Nanobody mutations against a Uma2 family endonuclease

The target is a Uma2 family endonuclease from Cyanobacteriota, or possibly one domain of it: MRAARLRRSPRYFGELVPDLVVEIKSQSDRIKPIVKKINKFIQLGAQVGILIDPDEETVTVYRPEGELIVLENEDILTIPELFPGWELPIYELWPPIFTEAETQA

The starting nanobody, numbered sequentially rather than by an antibody scheme, is: QVQLVESGGGLVQAGGSLRLSCTASGRTDDINTMAWFRQAPGKEREFLATVYVLFDGTYYMDSVKGRFTISRDKGKNTVYLQMDSLKPEDTAVYYCTATLIFSRGAPYWGQGTQVTVSS

Folding the sequences together gives this model.
């Protein structure tokens, strides 16, 4: 499985395309540059791109076929191309909500 | 919301050419990709090619690479599929699709245009 291939190596970046690209959108990020980056990796050979948007509580899956799948809290993320049998329920991605009583305990 | 209208389908002899068009209307500023699929009778839908609107890159499946060319006219929100060296096996309904930049935008599909290639 190629998911652990290269995290950061400037000399080798142009020679290798990761199989999976994951981007997390912060509140200050503009969405178009992030989507453009994901699209470029897919065009160059990445099998799957993932955009995690904590503010909207969504995960968007990008594949070479141009289909776009938007997953919400009731959905389950799967990436069978890379991780057969692996599942991630979307609601598990977000930090737990704490009340002041729970936080002070 | 985005509406997609395909045109340019028809009957053509093997070895011939056709150019399909797909015009997008509505909220076209939010388009991320525009793509072509086809579906022959009794077969599953087949992805063919896409254009990445944000940087005008293209991607082709090997089955059509070299024979089909996808392109876009930015001013008209129109994508084309130039189909050359057509074979009877290319007979299908051809569909245009679009995806949006925003995570809640569902893929949009046109109604399709019939292409028939005779021997």
């Amino acid at each position: 499985m190629r998911a652990a291939r290269l995290r950061r190596s400037p000399r080798y970046f142009g020679e290798l395309v990761p199989d999976l690209v994951v981007e997390i959108k912060s509140q200050s990020d503009r969405i178009k540059p992030i989507v453009k980056k994901i699209n470029k990796f897919i065009q160059l050979g990445a099998q799957v791109g993932i955009l995690i948007d904590p503010d909207e509580e969504t995960v968007t899956v990008y594949r070479p076929e141009g289909e776009l799948i938007v997953l919400e809290n009731e959905d389950i993320l799967t990436i069978p191309e890379l991780f057969p049998g692996w599942e991630l329920p979307i609601y598990e991605l977000w930090p737990p909500i704490f009340t002041e009583a729970e936080t002070q305990a | 919301q985005v509406q997609l209208v395909e045109s340019g389908g028809g009957l053509v002899q093997a070895g011939g050419s056709l150019r399909l068009s797909c015009t997008a209307s509505g909220r076209t500023d939010d388009i991320n990709t525009m793509a072509w699929f086809r579906q022959a009778p009794g077969k599953e839908r087949e992805f063919l090619a896409t254009v990445y609107v944000l940087f005008d890159g293209t991607y082709y499946m090997d089955s059509v690479k070299g024979r089909f060319t996808i392109s876009r006219d930015k001013g008209k929100n129109t994508v084309y599929l130039q189909m050359d060296s057509l074979k009877p096996e290319d007979t299908a309904v051809y569909y245009c699709t679009a995806t949006l930049i925003f995570s809640r935008g569902a893929p949009y599909w046109g109604q399709g245009t019939q292409v028939t290639v005779s021997s």

All structures and binding effects described here are computed predictions, and none is an experimental measurement.

Trial 1 changes leucine 54 to valine in the binder's CDR2, and the variant scores far below the starting design, which serves as the template. Leu54 rests against Val35 and Lys36 on a target helix, whereas the valine variant has no reliable binding position. Valine is also hydrophobic, but it is shorter and branches next to the backbone, so it may fail to reach the helix. The mutation is set aside.

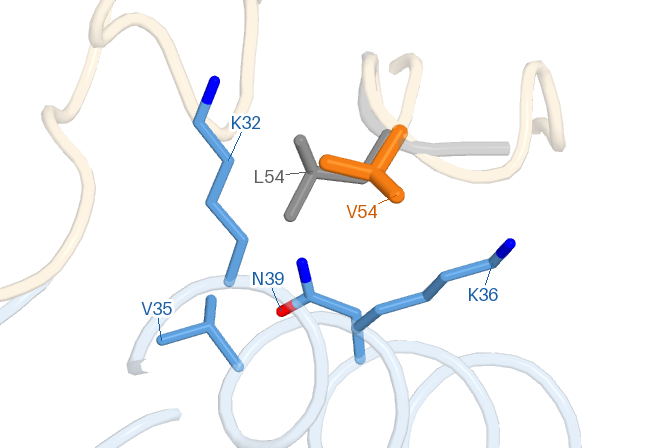
Leucine 54 to valine is overlaid on the template pose, with the old side chain in gray, the new one in orange and target Lys32, Val35, Lys36 and Asn39 in blue. Dashes in these pictures mark polar contacts in a single prediction; the text follows the consensus of the predictions, so the two can differ.

Trial 2 combines threonine 58 to isoleucine in CDR2 with isoleucine 101 to serine and arginine 104 to glycine in CDR3. The set is predicted to be severely damaging. In the template, the backbone of binder Thr58 hydrogen-bonds to target Gln43, Ile101 lies against target Ile31, Lys32 and Val35, and Arg104 forms salt bridges with target Glu56 and Glu72. The variant cannot be placed with confidence. Losing hydrophobic surface and a complementary charge could both matter, but their effects cannot be separated.

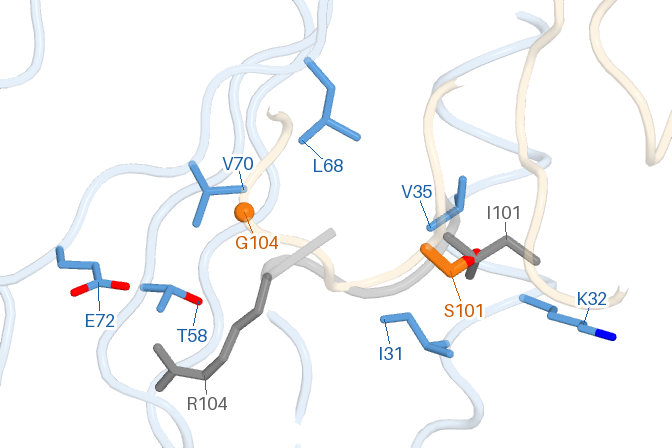
Isoleucine 101 to serine and arginine 104 to glycine are overlaid on the template pose near target Ile31, Lys32, Val35 and Glu72.

Trial 3 changes asparagine 32 to lysine in CDR1, phenylalanine 55 to leucine in CDR2 and proline 107 to methionine in CDR3. Together they are predicted to destabilize the complex greatly. Binder Asn32 hydrogen-bonds to target Asn39, Phe55 covers target Lys36, Asn39, Lys40 and Gln43, and Pro107 only grazes target Leu68. No dependable arrangement emerges for the variant. Leucine offers less surface than the ring, and lysine brings positive charge toward a lysine-rich helix, so more than one cause is plausible.

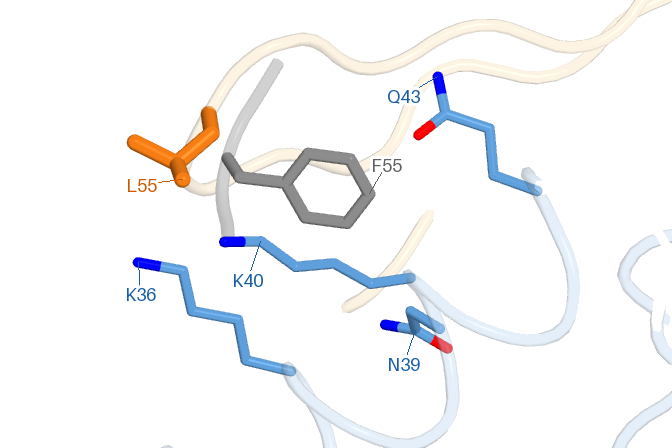
Phenylalanine 55 to leucine is overlaid on the template pose beside target Lys36, Asn39, Lys40 and Gln43.

Trial 4 changes isoleucine 101 to threonine alone, and it scores far below the template. The contacts with target Ile31, Lys32 and Val35 give way to an uncertain binding mode. Threonine keeps the branching of isoleucine but is smaller and polar, which suggests that this patch needs enough nonpolar surface to cover it. The same loss could have contributed to the result with serine.

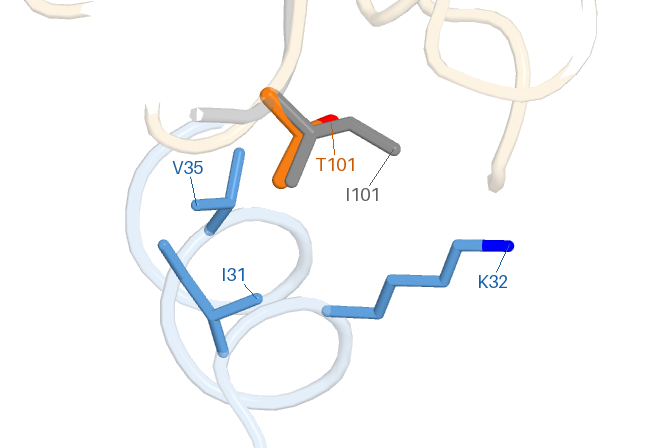
Isoleucine 101 to threonine is overlaid on the template pose beside target Ile31, Lys32 and Val35.

Trial 5 introduces tyrosine 52 to arginine and tyrosine 59 to tryptophan in CDR2, with leucine 100 to phenylalanine in CDR3. The predicted effect is highly damaging. Binder Tyr52 lies against target Asn39 and Gln43, Tyr59 meets target Pro64, and Leu100 brushes target Leu68. Afterward the binder has no clear placement. Replacing a ring with a flexible charged chain may be responsible, as may either enlarged side chain.

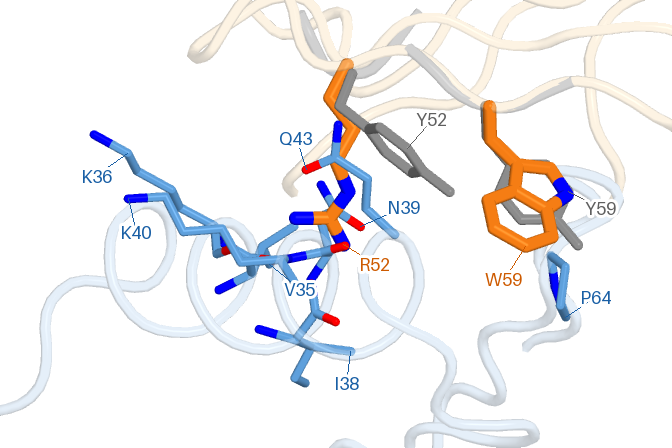
Tyrosine 52 to arginine and tyrosine 59 to tryptophan are overlaid on the template pose near target Asn39, Gln43 and Pro64.

Trial 6 changes tyrosine 52 to glycine, which is predicted to destabilize the complex severely. With no side chain left to meet target Asn39 and Gln43, the modelled binding position becomes unreliable. This single mutation shows that position 52 matters in the predictions, probably because its ring fills space against the helix, although glycine may also loosen the loop.

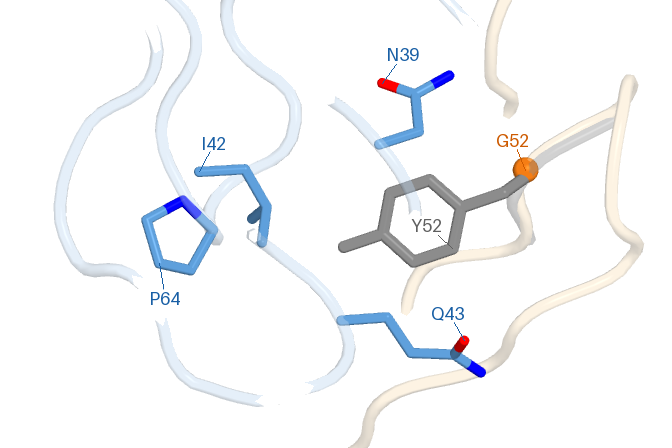
Tyrosine 52 to glycine is overlaid on the template pose near target Asn39, Ile42, Gln43 and Pro64.

Trial 7 changes asparagine 32 to glutamate, and the variant scores below the template. The hydrogen bond to target Asn39 disappears, and Glu32 instead leans on target Val35, with which binder Ile101 loses contact. A charged group beside a hydrophobic residue seems a poor exchange for the short, neutral amide and its hydrogen bond. The starting design remains the template.

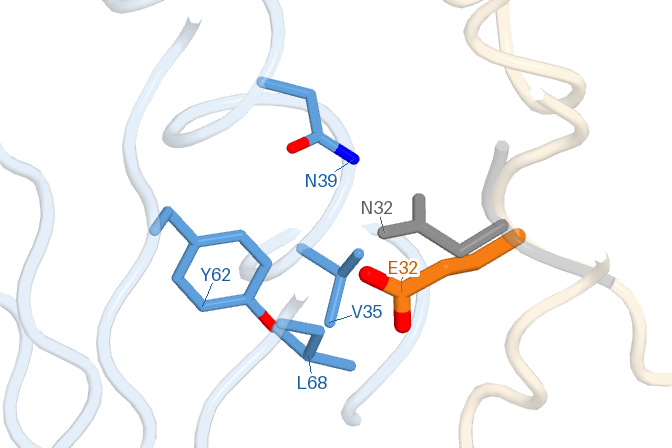
Asparagine 32 to glutamate is shown with target Val35, Asn39, Tyr62 and Leu68.

Trial 8 alters CDR2 with leucine 54 to phenylalanine, phenylalanine 55 to histidine and threonine 58 to glutamine. The combination is predicted to be very damaging. The original residues line the target helix from Val35 to Gln43, and their replacements yield no trustworthy pose. A bulkier residue at 54 or a more polar ring at 55 could spoil that fit. Binder Thr58 bonds through its backbone, so its contact says little about the effect of glutamine.

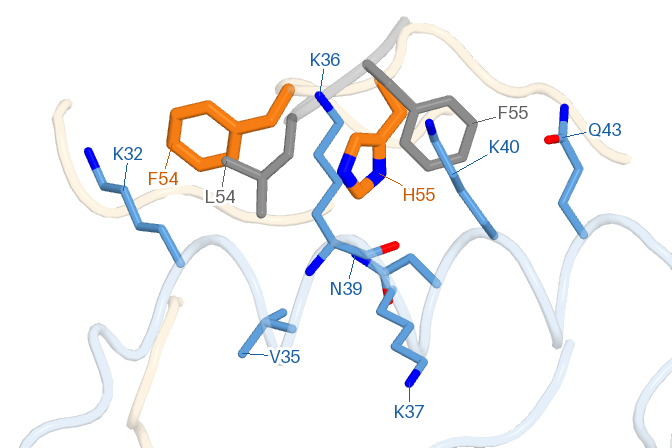
Leucine 54 to phenylalanine and phenylalanine 55 to histidine are overlaid on the template pose near target Val35, Lys36, Asn39, Lys40 and Gln43.

Trial 9 pairs glycine 57 to proline in CDR2 with threonine 99 to isoleucine in CDR3, and scores far below the template. Binder Gly57 makes only slight contact with target Gln43, while Thr99 sits against target Leu68. The variant's position on the target is unresolved. Proline may forbid a backbone shape that glycine allows, and isoleucine adds bulk while removing a hydroxyl.

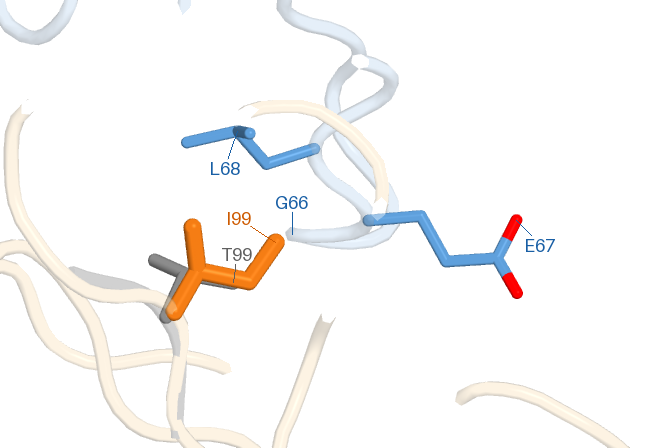
Threonine 99 to isoleucine is overlaid on the template pose beside target Gly66, Glu67 and Leu68.

Trial 10 combines threonine 50 to phenylalanine in CDR2 with threonine 99 to isoleucine and proline 107 to valine. A large destabilization of the complex is predicted. All these positions face one target loop, with Thr50 just reaching Pro64 and the others beside Leu68, and the variant finds no convincing pose. The loop may leave little room for larger side chains, though no mutation is isolated. The template is unchanged.

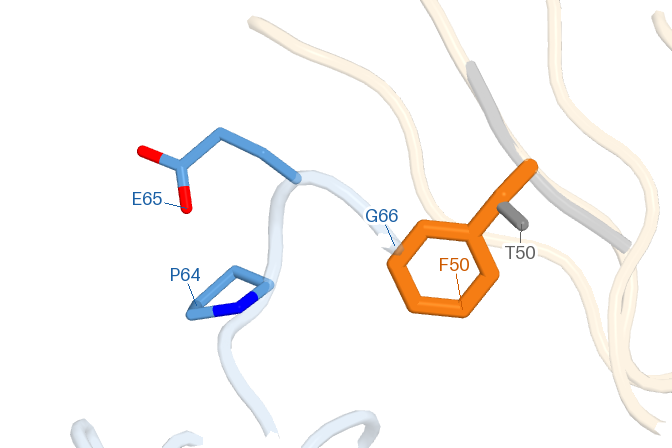
Threonine 50 to phenylalanine is overlaid on the template pose beside target Pro64, Glu65 and Gly66.

Trial 11 changes tyrosine 52 to phenylalanine and, in CDR3, serine 103 to glycine. The pair is predicted to stabilize the complex. Phe52 keeps the contacts with target Asn39 and Gln43 and adds Ile42, a hydrophobic neighbor that may suit a ring without a hydroxyl. Ser103 lies against target Val70, whereas Gly103 only skims Val70 and Leu68.

Elsewhere, binder Thr50 gains a hydrogen bond to the backbone of target Pro64, and Thr33 and Thr99 come against target Gly66. Binder Ile101 loses target Val35, and Arg104 loses its salt bridge to target Glu56. A closer fit to the loop may outweigh these losses, but neither mutation can take the credit alone. Both enter the template.

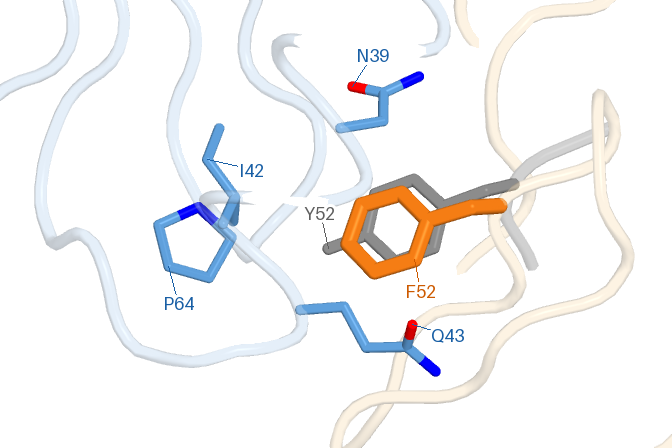
Tyrosine 52 to phenylalanine is shown with target Asn39, Ile42, Gln43 and Pro64.

Trial 12 changes threonine 33 to alanine in CDR1, with phenylalanine 102 to aspartate and alanine 106 to glycine in CDR3. This variant scores above the template. Ala33 keeps the contact with target Gly66, Asp102 trades the ring's contact with target Ile31 for a glancing one with Val70, and position 106 has no persistent contact in either form. Binder Asn32 now reaches target Leu68 and Leu54 reaches target Lys32, while Thr99 no longer presses on target Gly66, nor Arg104 on target Val70. The smaller residue at 33 may let CDR1 settle closer, but the contacts do not single out a cause. All three mutations are carried forward.

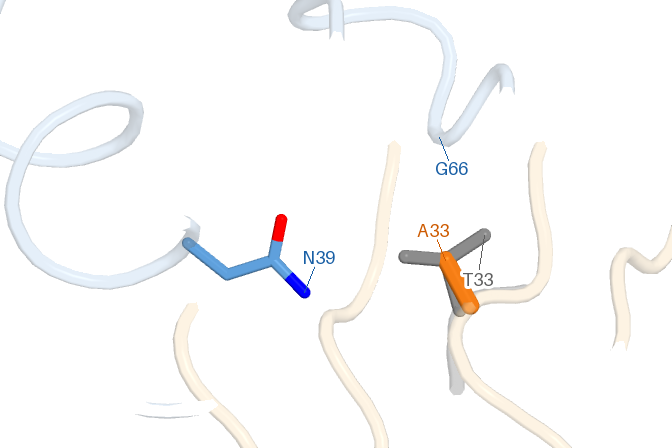
Threonine 33 to alanine is shown with target Asn39 and Gly66.

Trial 13 changes threonine 99 to serine, which is predicted to be advantageous. Both residues hydrogen-bond to the backbone of target Gly66, so the contacts do not explain the gain. Serine may make the same bond with less crowding, an idea consistent with the poor results of the isoleucine combinations. Ser99 joins the template.

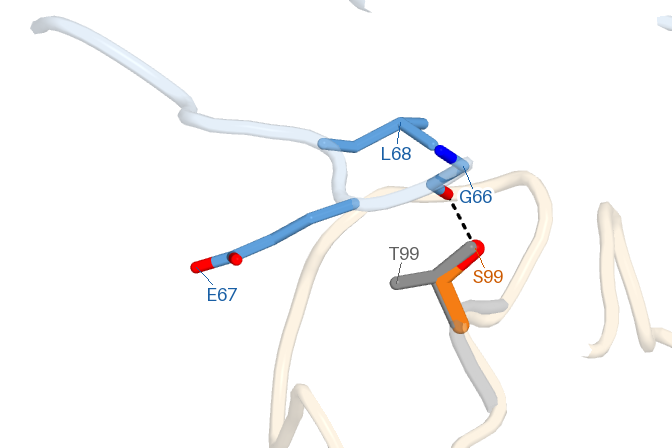
Threonine 99 to serine is shown with target Gly66, Glu67 and Leu68.

Trial 14 changes isoleucine 101 to phenylalanine, and the result falls far below the template. Ile101 contacts target Ile31 and Lys32, while Phe101 meets Lys32 and Val35 and the binder shifts on the target. Binder Asn32 loses a hydrogen bond that it makes in the template to the backbone of target Gly66, and Leu54 loses target Val35. Taken with the threonine result, this suggests that the site requires a particular size and shape as well as hydrophobicity. Isoleucine stays.

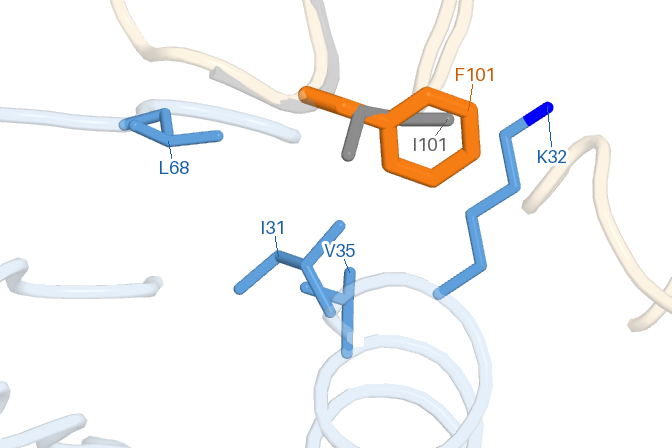
Isoleucine 101 to phenylalanine is shown with target Ile31, Lys32, Val35 and Leu68.

Trial 15 combines alanine 33 to threonine with proline 107 to alanine, a pair predicted to destabilize the complex. Thr33 keeps the contact with target Gly66 and adds a hydrogen bond to its backbone, and Ala107 touches target Glu67 where proline has no lasting contact. However, binder Asn32 loses both its bond to target Gly66 and its contact with Leu68, and Leu54 loses target Lys32. Thr33 may displace its neighbor, though removing proline could also contribute. New contacts at the mutated sites need not compensate for losses around them, and neither mutation is kept.

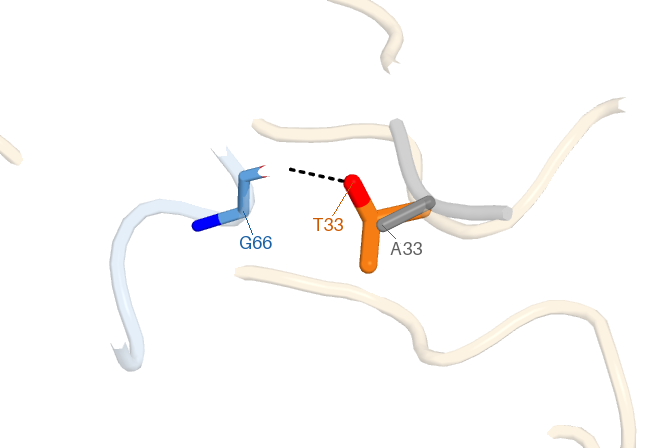
Alanine 33 to threonine is shown with target Gly66.

Trial 16 introduces phenylalanine 52 to isoleucine, tyrosine 59 to methionine and serine 99 to valine. The set is predicted to be severely damaging. It removes the rings that meet target Asn39, Ile42, Gln43 and Pro64, along with the hydroxyl beside target Gly66, and no well-defined complex results. The individual effects are unknown, but the outcome fits a preference for an aromatic residue at 52 and a small polar one at 99.

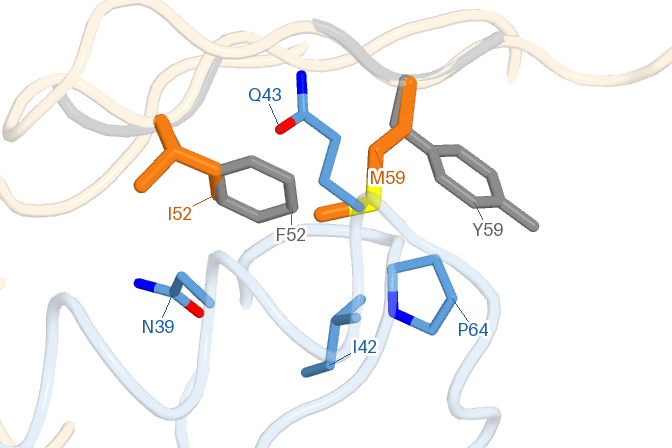
Phenylalanine 52 to isoleucine and tyrosine 59 to methionine are overlaid on the template pose near target Asn39, Ile42, Gln43 and Pro64.

Trial 17 changes asparagine 32 to leucine, which scores far below the template. Binder Asn32 links the target's helix and loop, hydrogen-bonding to Asn39 and the Gly66 backbone while resting against Leu68. Leucine is similar in size but cannot form side-chain hydrogen bonds, and the variant's placement becomes doubtful. With the glutamate and lysine variants, this points to a need for a short, neutral, polar group.

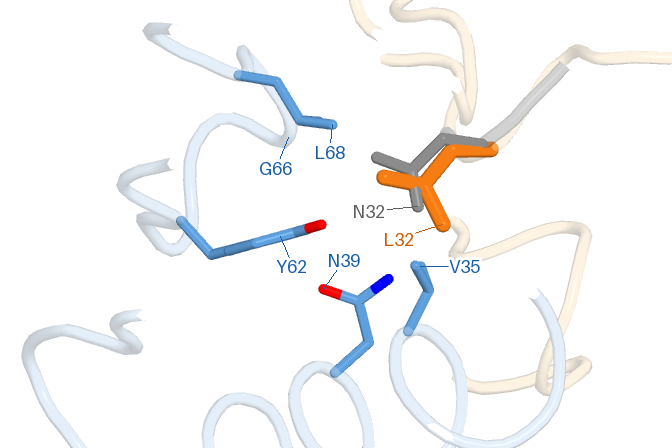
Asparagine 32 to leucine is overlaid on the template pose near target Val35, Asn39, Tyr62, Gly66 and Leu68.

The best design is the template from trial 13, which scores far above the start and has a confidently predicted interface. It carries threonine 33 to alanine, tyrosine 52 to phenylalanine, threonine 99 to serine, phenylalanine 102 to aspartate, serine 103 to glycine and alanine 106 to glycine.

Its sequence is: QVQLVESGGGLVQAGGSLRLSCTASGRTDDINAMAWFRQAPGKEREFLATVFVLFDGTYYMDSVKGRFTISRDKGKNTVYLQMDSLKPEDTAVYYCTASLIDGRGGPYWGQGTQVTVSS

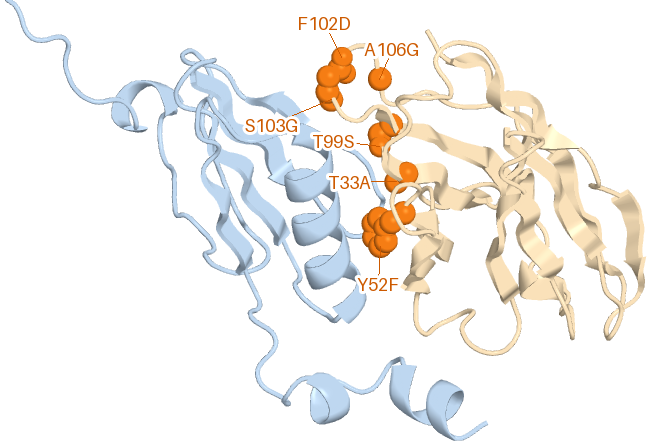
The whole final complex is shown with the target in pale blue, the binder in pale orange and the side chains that differ from the start as orange spheres.

Along the target helix from Ile31 to Gln43, the predictions favor closely fitted hydrophobic side chains: isoleucine at binder position 101, leucine at 54 and an aromatic ring at 52, with phenylalanine in the best design. Phe55 also covers this helix, and the backbone of binder Thr58 bonds to target Gln43. Against the target loop from Pro64 to Leu68, they favor small residues and hydrogen bonds to the backbone, as supplied by Ala33, Thr50 and Ser99, with Asn32 bridging loop and helix. Binder Tyr59 and framework Phe37 and Phe47 cover target Pro64 and Glu65, and Arg104 pairs with target Glu72, although none of these is tested alone.

The predictions argue against shortening Leu54, removing the ring at 52, making 101 polar or aromatic, and replacing Asn32 with a charged or hydrophobic residue. Less directly, they also discourage added bulk at 33 and 99, where the binder meets target Gly66.